# Reading a minibinder's interface with an EthD family reductase

The binder covers a surface where a helical stretch of the target runs beside a strand, with hydrophobic side chains between them and polar ones around the rim. The target is an EthD family reductase from Stappiaceae, and the binder is a helical minibinder of 76 residues. All structures and binding outcomes here are computed, not measured.

Target: MSATLHVMYPTGEGLTFDHDYYAGHHMKLVRDGLGDVAESMSASRGIAGGPDIPPGYFAVFTLSVASLDVLQGALANSQAILDDIPNYYNGRPTILIGETIQ

Starting binder: QSAEEEAERLMEELPKDPQAVMDYLQELARNGQIDRAEAIVAILEAKFEEEGFSGFEYFILQFLSQYLAYFRRNSQ

A model of the two together, with the target as the first chain:
Amino acid sequence: MSATLHVMYPTGEGLTFDHDYYAGHHMKLVRDGLGDVAESMSASRGIAGGPDIPPGYFAVFTLSVASLDVLQGALANSQAILDDIPNYYNGRPTILIGETIQ
Amino acid sequence: QSAEEEAERLMEELPKDPQAVMDYLQELARNGQIDRAEAIVAILEAKFEEEGFSGFEYFILQFLSQYLAYFRRNSQ
């Protein structure tokens, strides 16, 4: 069973998200730092929350790795990636640790 | 050593050796001391809240909190 990390960037009053910085600079940091251990990674831009409902998140990032142990090591070595977040988002991300169902 | 004293030590160690901090707390859980591991994480969260979290500290503590909750659910 693969382990997953989901990083979600909620919208909210006063919250801002620099989509160009995230897609360019931040995602380069992510690919450079996590590319070797990632089984897959993706980032999605929020576009809707339902009929006439704006998206609840600016973006959602998903990472899949071989195990929780691999994920732990990846996080321990990702200080530069994680400390870059304030450069594009002024809120607190929501984090979900999971495992693949399929 | 008290959970408060351990949390203060681990707070100093986290930027120096994050892997060792995570390994220590997870090993406490594996050795039947999950209540102590959870108490230490809660104290760390409170201390970093007082000082302000870095992005790194926030993610490590969120990972540990969720890992320990997962471990407790699967330890029977």

The binder's helix 4 lies along this surface, while helix 2 meets target Gln72 and Ala76. Each mutant is made from, and compared with, the best design so far.

## Helix 4 and the preceding loop

Problem: How would serine 54 to lysine, glycine 55 to methionine and tyrosine 58 to phenylalanine change engagement with the target?

Solution: Predicted engagement strengthens greatly, and all three edits carry forward. Met55 keeps glycine's backbone hydrogen bond to target Asp83 and adds packing against target Leu82, Ile85, Pro86 and Pro93. Phe58 gives up tyrosine's contacts with that Pro93, and position 54 still only grazes the target. Burying methionine plausibly drives the gain, though that edit is not isolated.

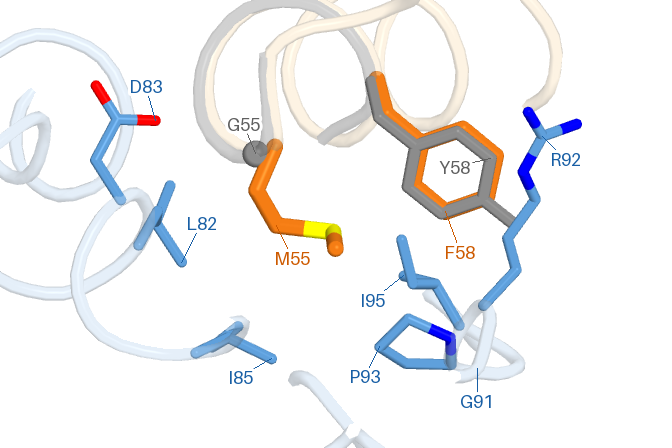
Glycine 55 to methionine and tyrosine 58 to phenylalanine, with old side chains gray, new ones orange, and target residues including Leu82 and Pro93 blue. Dashes in these pictures mark polar contacts in a single prediction; the description keeps to bonds found in a majority of the models.

Problem: In what direction, if any, would phenylalanine 53 to leucine, phenylalanine 56 to aspartate and phenylalanine 59 to asparagine move binding?

Solution: Sharply downward, in the prediction. No reliable pose emerges, so the new contacts are unknown. One likely cost is losing Phe59, which nestles among target Val7, Leu82, Ile85, Pro93 and Ile95.

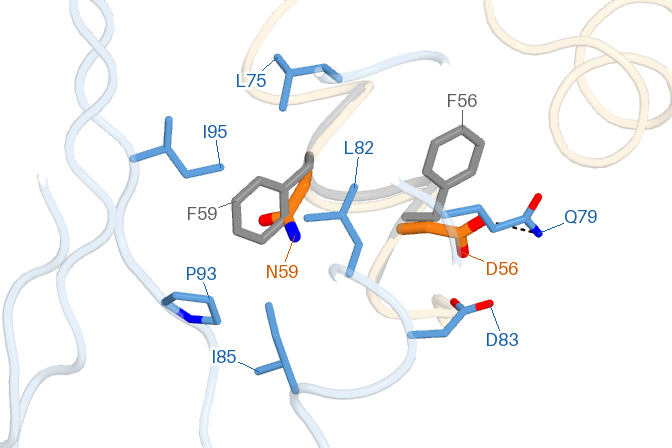
Phenylalanine 56 to aspartate and phenylalanine 59 to asparagine, near target Gln79, Leu82 and Ile95.

Problem: With phenylalanine 53 to alanine, phenylalanine 56 to serine and phenylalanine 58 to tyrosine, would the binder lose grip?

Solution: No, its modelled grip stays about the same. Ser56 trades the ring's packing on target Ala76 and Ser78 for contact with Leu82 and another hydrogen bond to Asp83. Tyr58 bonds to the target's Pro93 backbone. These exchanges may balance out, and the edits are not kept.

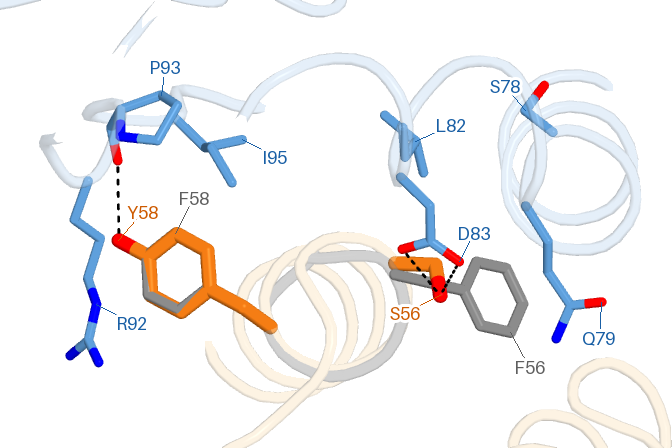
Phenylalanine 56 to serine and phenylalanine 58 to tyrosine, near target Asp83 and Pro93.

## Between the target's helix and strand

Problem: Consider phenylalanine 59 to threonine with isoleucine 60 to valine. Does the pair raise, lower or preserve binding?

Solution: It lowers predicted binding. Val60 still meets target Leu75, but of the ring's hydrophobic partners Thr59 reaches only target Leu82, suggesting that position 59 needs bulk.

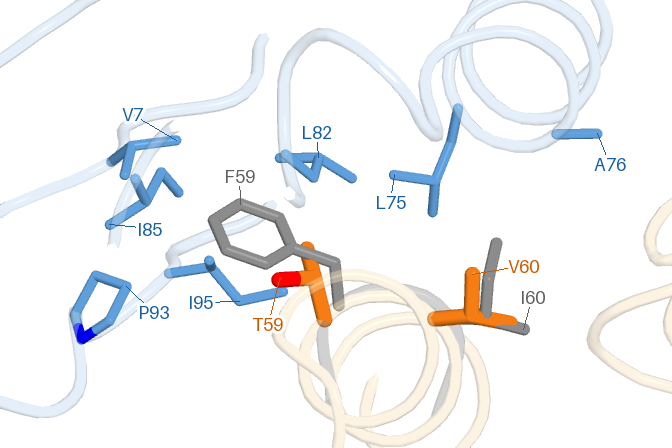
Phenylalanine 59 to threonine and isoleucine 60 to valine, near target Leu75 and Leu82.

Problem: If the binder acquires methionine 22 to leucine, phenylalanine 56 to histidine and phenylalanine 63 to glutamine, which way would binding move?

Solution: Far downward, the prediction says. Leu22 loses methionine's hold on target Gln72 and Ala76, and Gln63 lacks the ring's reach to target Leu68 and Leu71. His56 adds a hydrogen bond to target Asp83, apparently too little compensation.

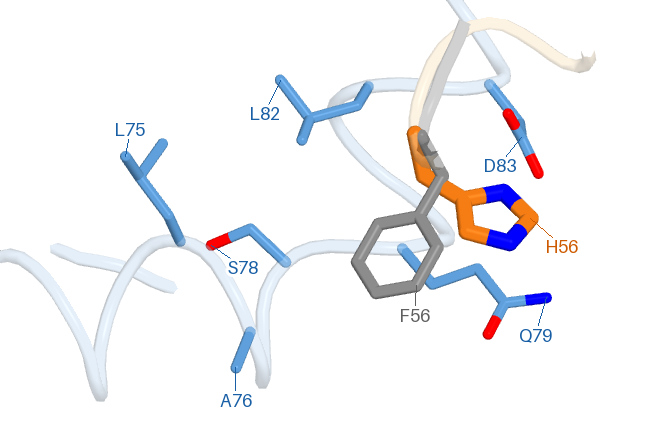
Phenylalanine 56 to histidine, near target Gln79 and Asp83.

Problem: How would proline 15 to glutamine and isoleucine 60 to aspartate change engagement?

Solution: Computed engagement weakens greatly. Position 15 skims target Gln79 either way, while Asp60 loses isoleucine's packing against target Leu75. A charge beside that leucine probably sheds water without finding a partner.

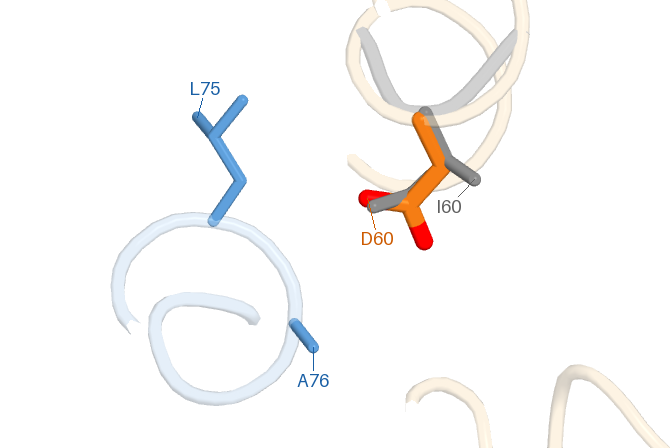
Isoleucine 60 to aspartate, near target Leu75 and Ala76.

Problem: Where, if anywhere, would aspartate 23 to glutamine, phenylalanine 53 to tryptophan and phenylalanine 58 to isoleucine move binding?

Solution: Steeply downward, as modelled. Binder positions 23 and 26 lose their hydrogen bonds to target Gln72, Ile58 misses target Ile95, and Trp53 finds no lasting contact. Binder Glu49 also loses its salt bridge to target Arg92. The damage is too scattered to blame on one edit.

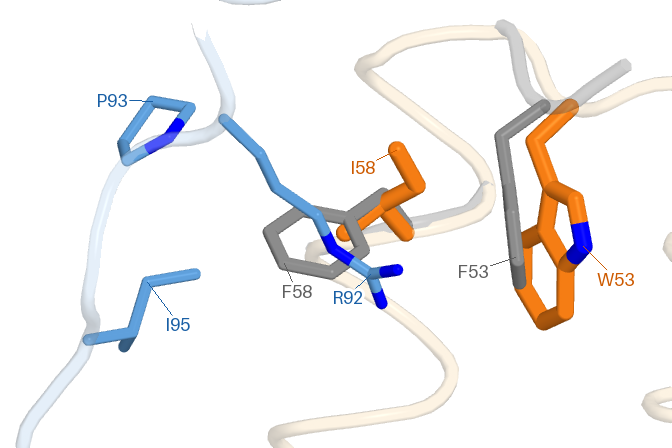
Phenylalanine 58 to isoleucine and phenylalanine 53 to tryptophan, near target Arg92 and Ile95.

Problem: Would a mutant with glutamine 19 to threonine, phenylalanine 58 to tyrosine and phenylalanine 63 to alanine lose grip?

Solution: Yes, its predicted grip loosens greatly. Phe63 spans target Leu68, Leu71, Gln72, Leu75 and Ile97, whereas alanine hardly reaches the surface and probably leaves a hollow. Thr19 still meets target Ala76, but binder Pro18 and Met22 lose their packing, and Tyr58 slips off target Ile95.

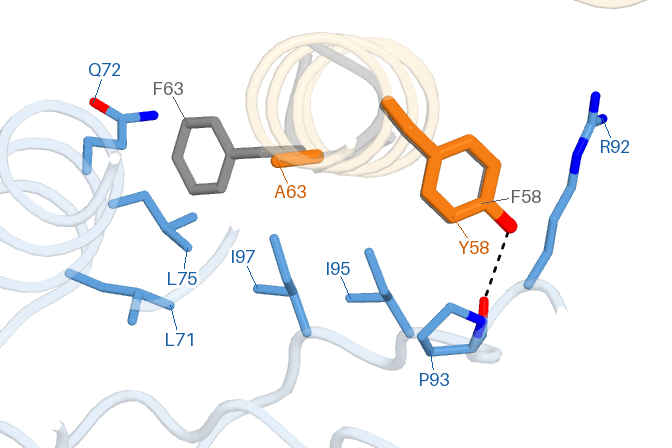
Phenylalanine 63 to alanine and phenylalanine 58 to tyrosine, near target Leu75, Pro93 and Ile97.

## Around the target's Arg92 loop

Problem: Consider alanine 3 to proline, phenylalanine 58 to tyrosine and tyrosine 70 to histidine. Do they raise, lower or preserve binding?

Solution: They roughly preserve computed binding and are not kept. Position 3 makes no stable contact, His70 largely gives up tyrosine's packing on target Leu68, and Tyr58 regains the bond to target Pro93.

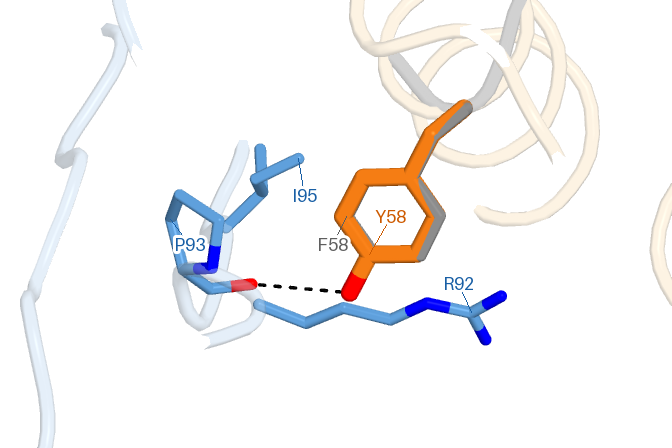
Phenylalanine 58 to tyrosine, near target Arg92, Pro93 and Ile95.

Problem: Suppose the best design so far acquires glutamate 49 to aspartate and phenylalanine 58 to tyrosine. Which way would binding move?

Solution: It is expected to stay about flat, and neither edit is kept. The shorter acid still pairs with target Arg92. Tyrosine's hydrogen bond to target Pro93 again brings no evident gain, perhaps because it merely replaces bonds to water.

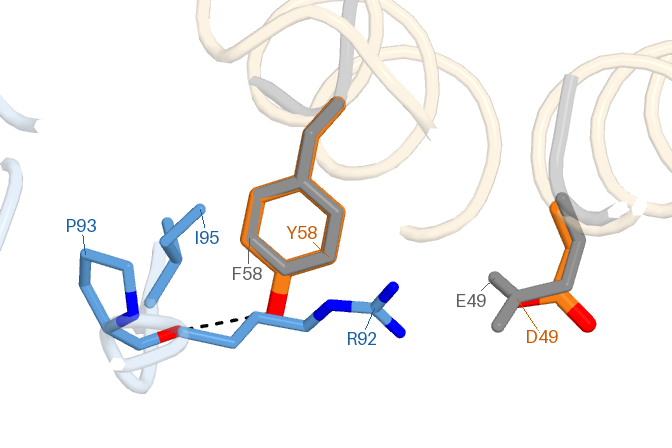
Phenylalanine 58 to tyrosine and glutamate 49 to aspartate, near target Arg92 and Pro93.

Problem: How would methionine 55 to glutamate and glutamine 66 to leucine change engagement?

Solution: Predicted engagement weakens. Glu55 pairs with target Arg92 as binder Glu49 lets go, and retains packing only on target Pro86. Leu66 still touches target Ile97 but cannot make glutamine's hydrogen bonds to the strand's backbone at Ile95 and Ile97. Either loss could matter.

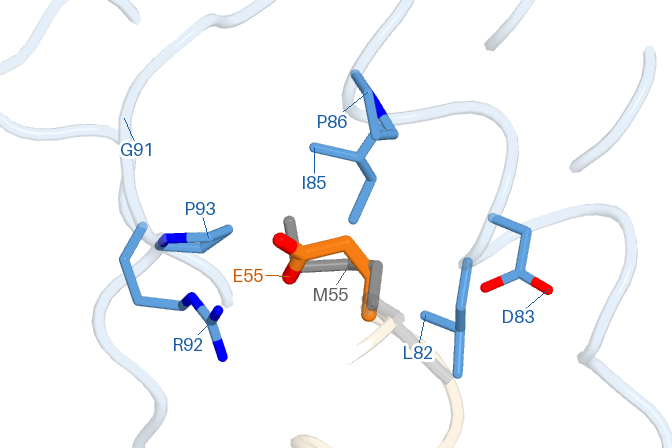
Methionine 55 to glutamate, near target Leu82, Pro86 and Arg92.

## The target's helical face and the interface rim

Problem: In what direction, if any, would aspartate 23 to asparagine and glutamine 26 to lysine move binding?

Solution: Upward, in the prediction, and both edits carry forward. Both positions keep their hydrogen bonds to target Gln72, and binder Gln19 adds another. Lys26 also rests against that Gln72 and forms a salt bridge with target Asp69. Removing an acid and adding a base plausibly suits this acidic spot.

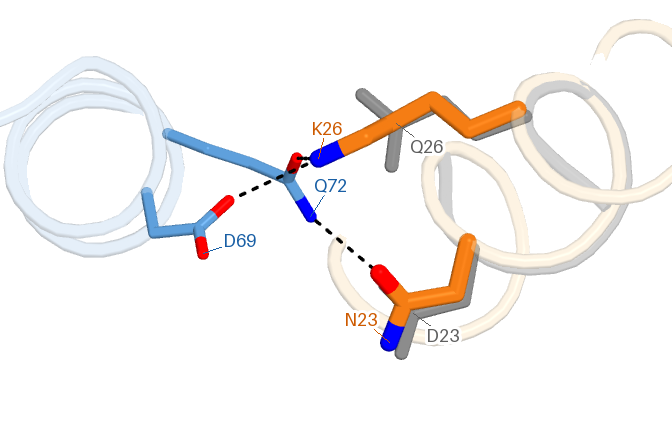
Glutamine 26 to lysine and aspartate 23 to asparagine, near target Asp69 and Gln72.

Problem: With phenylalanine 56 to serine and glutamine 62 to glutamate, would the binder lose grip?

Solution: No, its computed grip is about the same, and the edits are not kept. Glu62 lies against target Ile95 as glutamine does. Ser56 again adds a hydrogen bond to target Asp83, which may offset losing the ring.

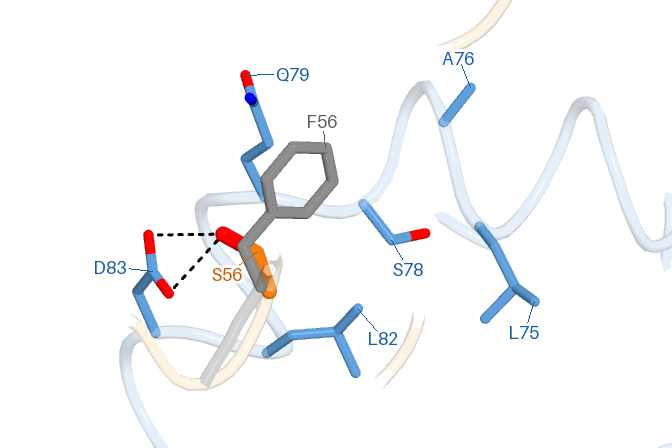
Phenylalanine 56 to serine, near target Gln79, Leu82 and Asp83.

Problem: Consider glutamine 19 to asparagine with phenylalanine 63 to glutamine. Does the pair raise, lower or preserve binding?

Solution: It lowers predicted binding sharply. Position 63 loses target Leu71, positions 19 and 22 lose target Ala76, and binder Lys26 loses its salt bridge. Every mutant replacing Phe63 fares far worse, which implicates the ring, although it is never changed alone.

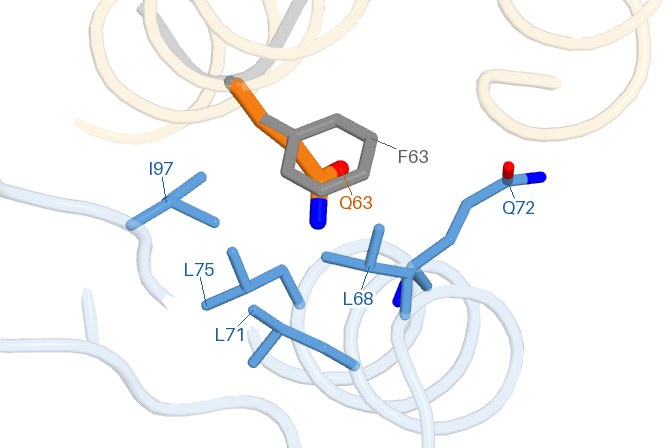
Phenylalanine 63 to glutamine, near target Leu71, Leu75 and Ile97.

Problem: If the binder acquires phenylalanine 56 to aspartate, phenylalanine 58 to valine and tyrosine 70 to asparagine, which way would binding move?

Solution: Downward, as modelled. Val58 falls short of target Ile95, and Asn70 leaves target Leu68. Asp56 bonds to target Gln79, but positions 55 and 56 lose their backbone bonds to target Asp83, possibly because the acids repel.

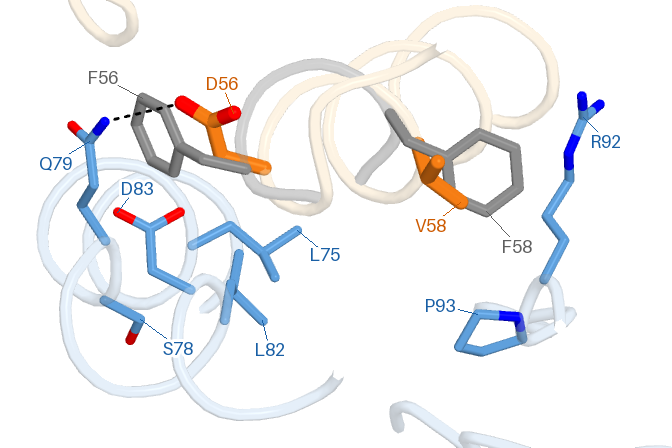
Phenylalanine 56 to aspartate and phenylalanine 58 to valine, near target Gln79, Asp83 and Arg92.

Problem: How would glutamate 12 to arginine, alanine 46 to glutamate and phenylalanine 53 to alanine change engagement?

Solution: Predicted engagement is essentially unchanged, and the edits are not kept. Positions 12 and 46 have no lasting target contact before or after, and Phe53 only brushes target Arg92, so there seems little to lose.

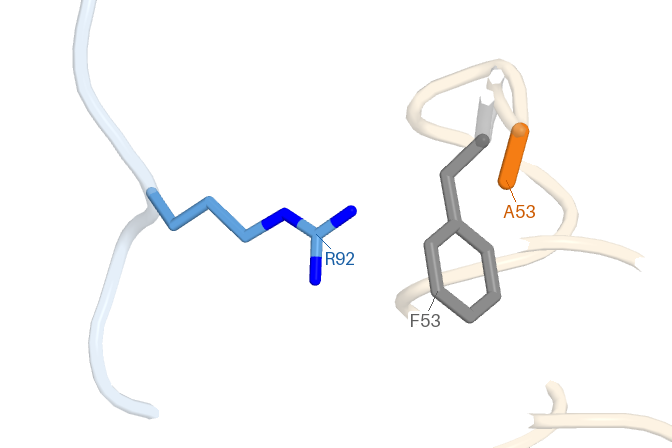
Phenylalanine 53 to alanine, near target Arg92.

## The whole interface

The best design overall is predicted to bind far better than the start. It combines serine 54 to lysine, glycine 55 to methionine and tyrosine 58 to phenylalanine with aspartate 23 to asparagine and glutamine 26 to lysine.

Final binder: QSAEEEAERLMEELPKDPQAVMNYLKELARNGQIDRAEAIVAILEAKFEEEGFKMFEFFILQFLSQYLAYFRRNSQ

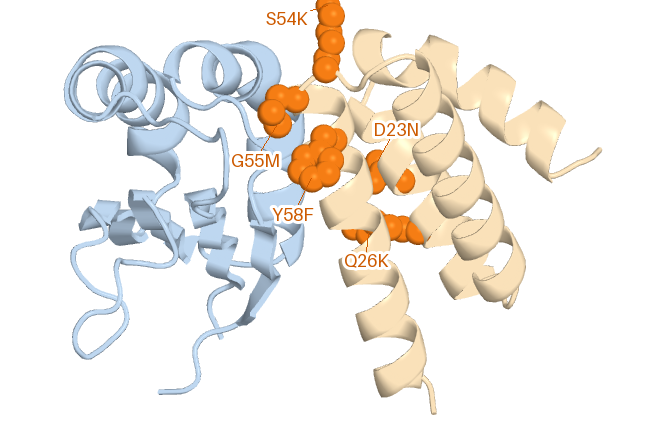
The final complex, with the target pale blue, the binder pale orange and side chains that differ from the start as orange spheres.

The predictions favor a bulky hydrophobic face on helix 4: Met55 and Phe59 against target Leu82, Ile85 and Pro93, Ile60 against target Leu75, and Phe63 among target Leu71, Leu75 and Ile97. Position 58 suits phenylalanine or tyrosine, while position 56 accepts phenylalanine or serine.

Around that face, they favor matched polar partners: binder Asn23 and Lys26 near target Gln72 and Asp69, binder Gln66 along the target strand's backbone, an acid at position 49 facing target Arg92, and backbone bonds to target Asp83. With the caution that these edits come in groups, they disfavor small or polar side chains at 59 and 63, smaller branched ones at 58, and acids at 55, 56 and 60.